# Mutating a minibinder against N-ethylmaleimide reductase

The starting design is a 64-residue minibinder that lays its second strand alongside a strand of bacterial N-ethylmaleimide reductase.

Target, possibly one domain of the enzyme: MLARRDYTAMSSSQPGKKSPLGVHAQGGHIAVQLWHTGRISHSSLQPGGQAPVAPSAINAGTRTSLRDENGQAIRVETSTPRALDTHEIPGIVNDFRQAIANAREAGFDLVELHAAHGYLLHQFLSPSSNHRTDQYGGSVENRARLVLDVIDAGIEEWGADRIGIRLSPVGTFQNVDNGPNEEADAPLSD

Starting binder: MRVIVANLRLPNGLHMRIALVGPDIEVEDAIEAARALSGPEPDVEYPSETGEVDVYLPARLRRR

Here is the predicted structure of the unmutated complex.
Amino acid sequence: MLARRDYTAMSSSQPGKKSPLGVHAQGGHIAVQLWHTGRISHSSLQPGGQAPVAPSAINAGTRTSLRDENGQAIRVETSTPRALDTHEIPGIVNDFRQAIANAREAGFDLVELHAAHGYLLHQFLSPSSNHRTDQYGGSVENRARLVLDVIDAGIEEWGADRIGIRLSPVGTFQNVDNGPNEEADAPLSD
Amino acid sequence: MRVIVANLRLPNGLHMRIALVGPDIEVEDAIEAARALSGPEPDVEYPSETGEVDVYLPARLRRR
């Protein structure tokens, strides 16, 4: 009785390992969407000013936002990315796995994997951005390999009940570049 | 009922958009959530958008 086990009243401001419990105590919910920007980036946003990574070294041909000295958003052209080496790709999967594990340990309710809008996972899925010749490119199965490995990692970490995925319809932002001789993935989410 | 959205940037190229929904949530709840995901000094990128929160954290908190 002298032991303080009232977890709800006093610990909301001290994020040990089980942080957002205050949200739940108030009847709230907390979720996180998780993505990798891939080529939708600029070298100034990368560690050491290096090129962003992508399945292939193809510039997105669009703009991304930075902040200037005054905190104002400025739009800059995306940098030309470097293609990931085949052996680096398991490290990408592990980065997603670790982020999912962190969300579970922090007490989040769910994670949505963002494989849409031209970000990295979508870049691997789409033939227009993925010109690889290894096991991650070419066929539909190969192009889907990275996203499926990330899904499998999330299920292993947290279980299928907590992992969602967002997909773009083919041709939404990148136009379908898969003319008569190649298929894009079927859309399944909104 | 309130919605607060915060964008967290990780050094490995990952981004996490944190969404909180609830009657009495505050900006500090979003910052605590970001700390839980990335450590004590998160690199949070808050666009001025929905969720009734304008929060700005300096980029100097990033580490390699």
């Amino acid at each position: 009785m002298l032991a303080r086990r009232d977890y709800t009243a006093m610990s909301s401001s001290q994020p040990g390992k089980k942080s957002p419990l205050g949200v739940h105590a108030q009847g709230g919910h907390i979720a996180v969407q998780l993505w990798h920007t891939g080529r939708i980036s600029h070298s100034s946003l990368q560690p050491g000013g290096q090129a962003p990574v992508a399945p292939s070294a193809i510039n997105a041909g669009t703009r991304t936002s930075l902040r200037d000295e005054n905190g104002q958003a400025i739009r800059v052209e995306t940098s030309t990315p470097r293609a990931l080496d085949t052996h680096e790709i398991p490290g990408i999967v592990n980065d997603f796995r670790q982020a999912i594990a962190n969300a579970r340990e922090a007490g989040f309710d769910l994670v949505e994997l963002h494989a849409a809008h031209g970000y990295l996972l979508h870049q691997f899925l789409s033939p227009s951005s993925n010109h690889r010749t290894d096991q991650y490119g070419g066929s539909v199965e190969n192009r889907a390999r990275l996203v499926l490995d990330v899904i499998d990692a999330g299920i292993e970490e947290w279980g299928a009940d907590r992992i969602g995925i967002r997909l773009s319809p083919v041709g939404t932002f990148q136009n379908v570049d898969n003319g008569p001789n190649e298929e894009a993935d079927a859309p399944l989410s909104d | 009922m309130r919605v607060i959205v915060a964008n967290l940037r990780l050094p490995n190229g990952l981004h996490m958009r944190i969404a909180l929904v609830g009657p009495d949530i505050e900006v500090e709840d979003a910052i605590e959530a970001a700390r839980a995901l990335s450590g004590p000094e998160p690199d949070v990128e808050y666009p001025s958008e929905t969720g009734e929160v304008d929060v700005y954290l300096p980029a100097r908190l990033r580490r390699r």

Binder residues 13, 15, 17, 19 and 21 form backbone hydrogen bonds with target Thr37, Trp35, Gln33, Ala31 and His29, respectively. Between them, binder Leu14, Met16, Ile18 and Leu20 rest on a largely hydrophobic surface, which the first helix also touches. Every structure and outcome here is computed, not measured.

## R9V and L37S

With budget only for predicted improvements, does R9V with L37S qualify?

Prediction: It doesn't; modelled binding drops sharply.

In the baseline, binder Leu37 nestles against target Asn102, Ala103 and Phe108, while binder Arg9 grazes target Leu45. A small, polar serine probably leaves the first patch poorly covered, but this candidate cannot be placed reliably, and either mutation could be responsible.

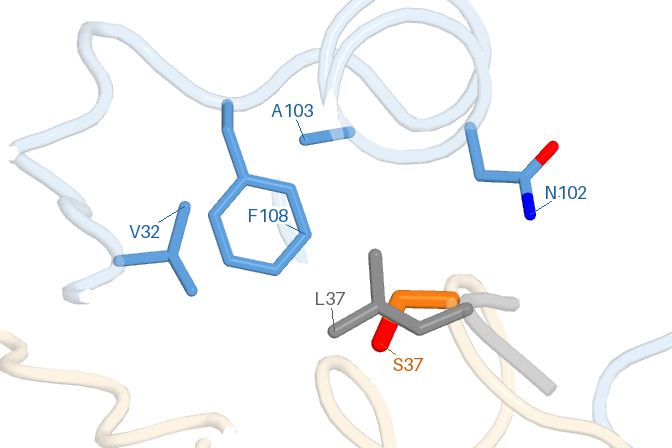
L37S, old side chain gray and new orange, with target Val32, Asn102, Ala103 and Phe108 in blue. Only one of the repeated predictions is pictured each time, with dashes for its possible hydrogen bonds; the text follows the consensus of the predictions, so the two can differ.

## M16A and D54S

Is this binder improved by M16A and D54S?

Prediction: It appears so, and this candidate becomes the baseline.

Binder Met16 presses against target Val32, Leu34 and Ala99, whereas alanine only skims the target strand. Binder Asn12 moves its hydrogen bond from target His36 to Asp95, and binder Gly13 lets go of target Thr37. Less bulk may let the strand settle differently, though D54S, without lasting contacts, could contribute.

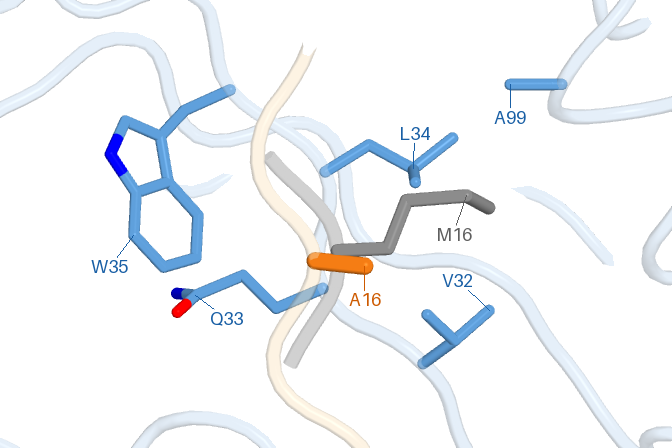
M16A with target Val32, Gln33, Leu34, Trp35 and Ala99.

## V21T and V44I

Would the V21T, V44I candidate outcompete the baseline?

Prediction: Plausibly not; they look evenly matched.

Threonine resembles valine in shape and keeps the backbone bond to target His29. Binder residue 44 has no persistent contact either way. Neither mutation is kept.

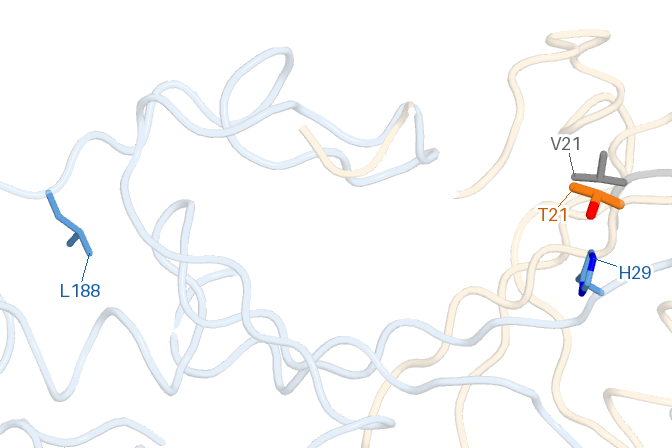
V21T with target His29 and Leu188.

## V21T and P47A

Does V21T with P47A qualify as a predicted improvement?

Prediction: It qualifies; computed binding goes up, and both mutations carry forward.

The bond to target His29 persists as the binder shifts. Binder Asp29 meets target Val23, and binder Glu32 loses a hydrogen bond to target Gly22. Residue 47 has no stable contact, but removing proline may relax the binder's third strand. The previous tie points toward P47A without isolating it.

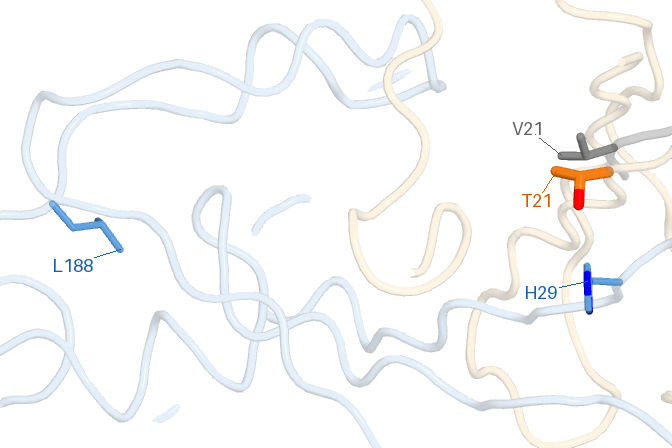
V21T with target His29 and Leu188.

## E28K and E45Y

Do E28K and E45Y improve the binder?

Prediction: It appears not; expected binding is unchanged, and the baseline stays.

Binder residue 45 trades faint contacts with target Arg67 and Pro180 for an equally faint one with Trp35. Binder residue 28 finds no regular partner with either charge.

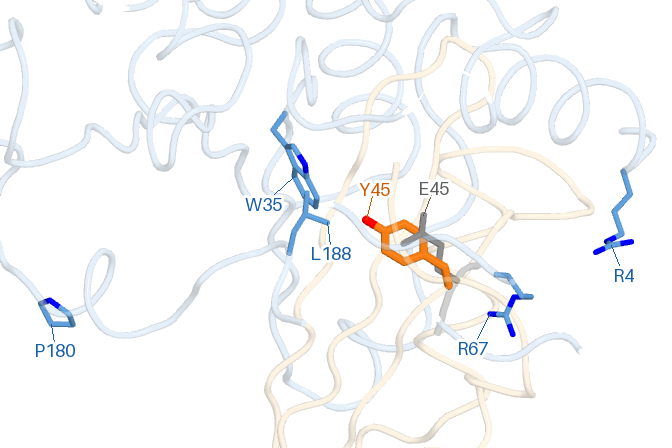
E45Y with target Trp35, Arg67 and Pro180.

## A19T and V44I

Would A19T with V44I beat the baseline to the target?

Prediction: Plausibly not; the two look level, so neither mutation is kept.

Binder residue 19 holds target Ala31 through its backbone, which threonine does as readily as alanine. Binder residue 44 again makes no lasting contact.

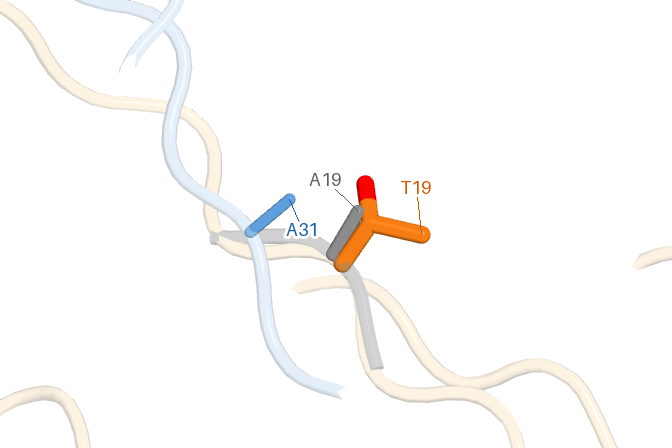
A19T with target Ala31.

## D29Y and R60M

If only predicted gains earn a place, does D29Y with R60M qualify?

Prediction: It doesn't; modelled binding is flat, and the baseline stands.

Binder Asp29 touches target Val23; tyrosine adds target Lys18, Gly22 and a hydrogen bond to Gln26. However, binder Leu20 loses target Val23, and binder residue 60 exchanges packing against target Leu110 for a brush with Arg166. Gains and losses may cancel.

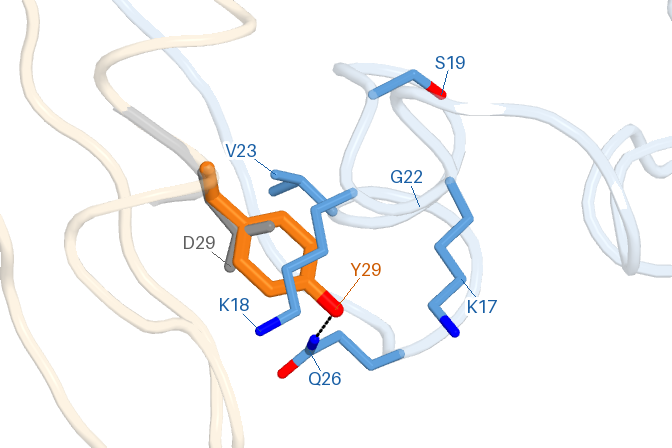
D29Y with target Lys18, Gly22, Val23 and Gln26.

## H15P and D24R

Is the binder improved by H15P and D24R?

Prediction: It appears not; computed binding worsens greatly.

Binder His15 pairs with the backbone of target Trp35 and lies against Trp35 and Thr37. Proline keeps only the Trp35 packing. It lacks an amide hydrogen and suits strands poorly, making it the likelier culprit. Binder residue 24 just grazes target Gln26 in both forms.

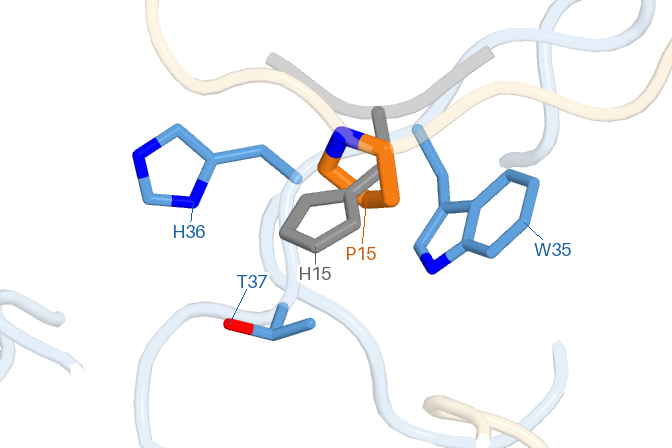
H15P with target Trp35, His36 and Thr37.

## T21L and A33Q

Would the T21L, A33Q candidate outcompete the baseline?

Prediction: No, plausibly it would lose.

Binder Leu21 retains the bond to target His29. Where binder Ala33 skims target Phe108, glutamine reaches target Pro20 and Ile30. Meanwhile, binder Leu20 loses target Val23 and Ile30, and binder Ile25 also loses Val23. The longer, polar glutamine may displace useful hydrophobic packing, though T21L could share the blame.

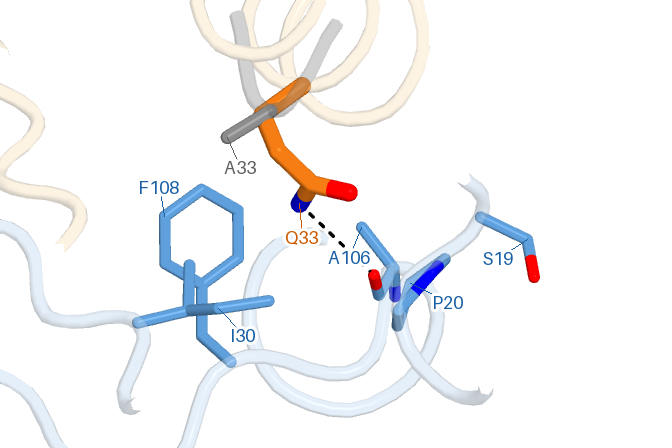
A33Q with target Pro20, Ile30 and Phe108.

## A19T and G22A

Does A19T with G22A make the cut as a predicted gain?

Prediction: It does; modelled binding rises, and both join the baseline.

Binder Gly22 hardly reaches target Gly28, but alanine rests against target Gln26, which binder Pro23 and Asp24 now also engage. Some packing on target Val23 and Ala106 is lost. Binder Thr19 keeps the bond to target Ala31. Since A19T earlier featured in a tie, alanine may be helping by steadying the strand's end, though it is not tested alone.

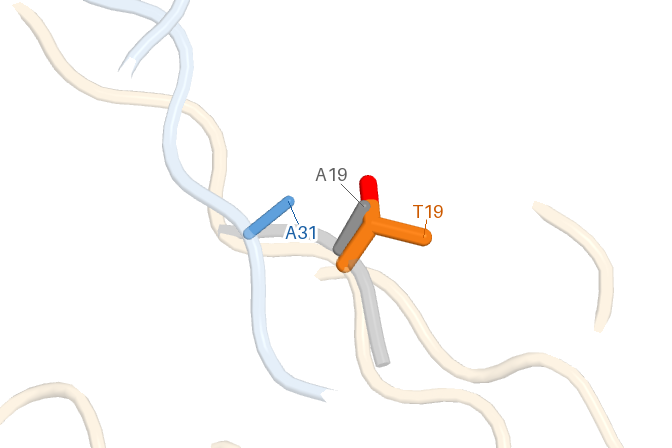
A19T with target Ala31.

## Y46R and S48V

Do Y46R and S48V make a better binder?

Prediction: It appears not; expected binding holds level, and the baseline remains.

Binder Tyr46 has only a glancing contact with target Asn181, which arginine gives up. Binder residue 48 has no consistent contact before or after.

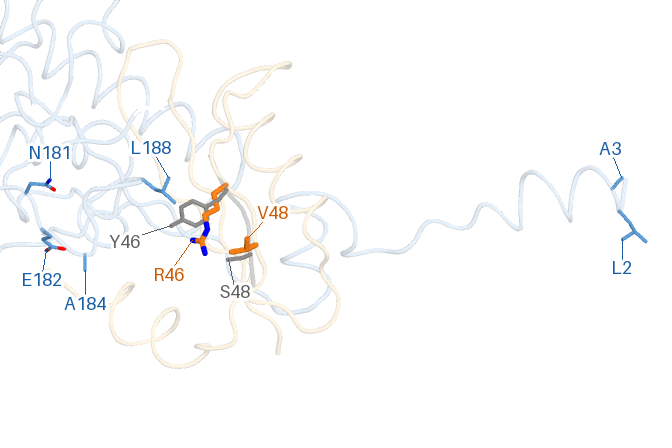
Y46R and S48V with target Leu2, Ala3, Asn181 and Glu182.

## V53P and V55L

Would V53P with V55L win against the baseline?

Prediction: Plausibly not; they look about equal, and neither mutation is kept.

Both sit in a binder loop with little to lose: Val53 gives up a light touch on target Met1 and Leu2, and residue 55 stays unengaged.

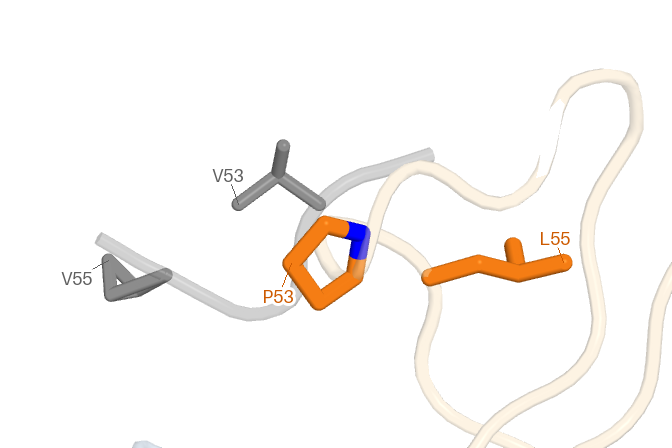
V53P and V55L, with the old binder overlaid on the new pose and no target residue near enough to draw.

## Y46R and R60E

On a budget reserved for predicted gains, does Y46R with R60E qualify?

Prediction: It doesn't; computed binding goes down.

Binder residue 46 now brushes target Arg67 instead of Asn181, and binder residue 60 has no lasting contact in either design. Altered charge might matter, but the contacts don't explain the decline.

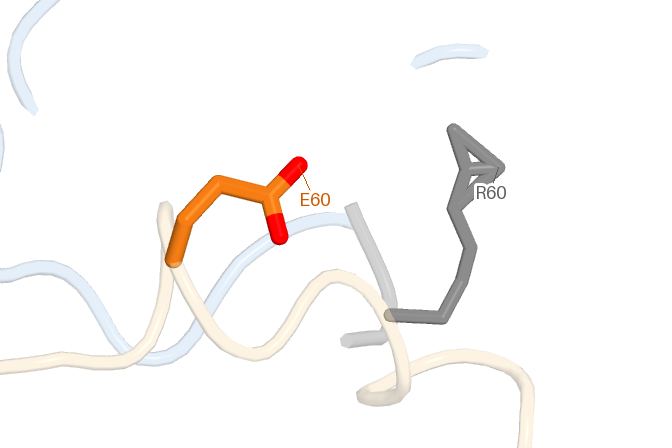
R60E, with the old binder overlaid on the new pose and no target residue near enough to draw.

## P23S and D29Y

Is this binder improved by P23S and D29Y?

Prediction: It appears not; modelled binding is far weaker.

Serine replaces binder Pro23's packing against target Gln26 with a hydrogen bond to its backbone, while binder Asp24 loses its own bond to Gln26. Binder residue 29 leaves target Lys18 for Gly22 and Val23. D29Y was tolerated with R60M on an earlier baseline, so a loop loosened by losing proline is a reasonable, unproven explanation.

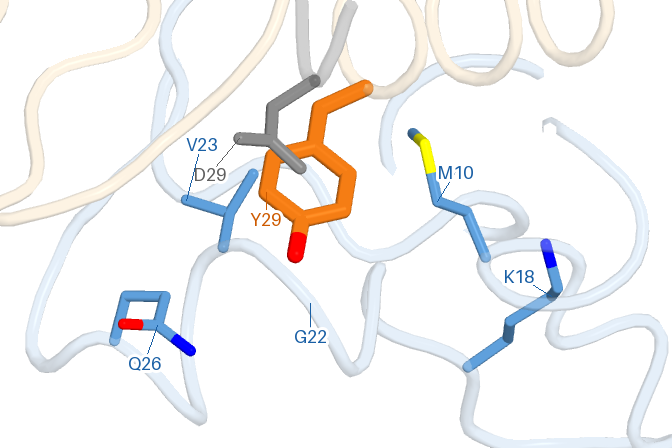
D29Y with target Lys18, Gly22, Val23 and Gln26.

## H15F and A16L

Would the H15F, A16L candidate outcompete the baseline?

Prediction: No, it would plausibly fall behind.

Binder Phe15 keeps the bond and packing with target Trp35 but loses Thr37. Binder Leu16 presses on target Val32 and Leu34, which alanine only skims. Binder Asn12 and Gly13 return to the hydrogen bonds they made alongside Met16, suggesting that bulk here encourages a less favorable arrangement. H15F may also contribute.

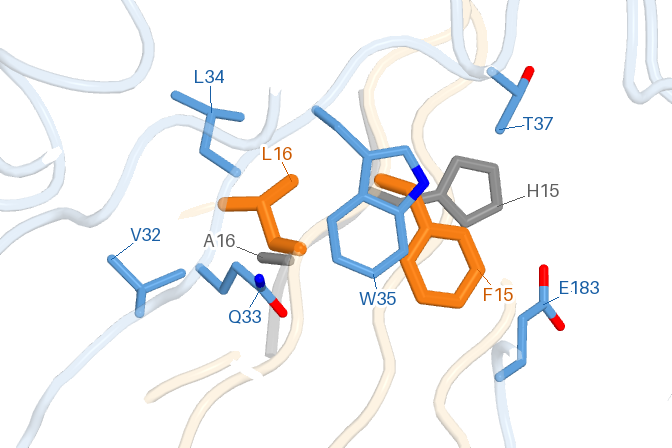
H15F and A16L with target Val32, Leu34, Trp35 and Thr37.

## The final design

The best design carries M16A, A19T, V21T, G22A, P47A and D54S. It is predicted to bind far better than the start, with a confidently modelled interface.

Final binder: MRVIVANLRLPNGLHARITLTAPDIEVEDAIEAARALSGPEPDVEYASETGEVSVYLPARLRRR

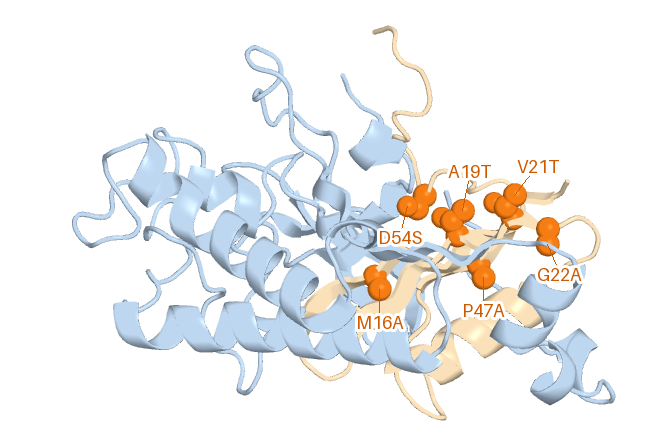
The final complex, target pale blue and binder pale orange, with mutated side chains as orange spheres.

## What this target wants

The predictions favor a binder strand whose positions 15, 17, 19 and 21 pair with target Trp35, Gln33, Ala31 and His29. Histidine suits 15, Arg17 lies against target Trp35, and threonine fits 19 and 21. Hydrophobic side chains cover the adjoining surface: binder Leu14 on target Phe96, Leu20 on target Val23 and Ile30, and Ile18 and Leu37 on target Phe108.

They also favor small alanines at binder positions 16 and 22, with Pro23 and Asp24 holding the following loop against target Gln26. Because mutations come in pairs, individual preferences remain inferences. On that evidence, avoid proline at binder position 15, bulk at 16, a long polar side chain at 33, and serine at 23 or 37.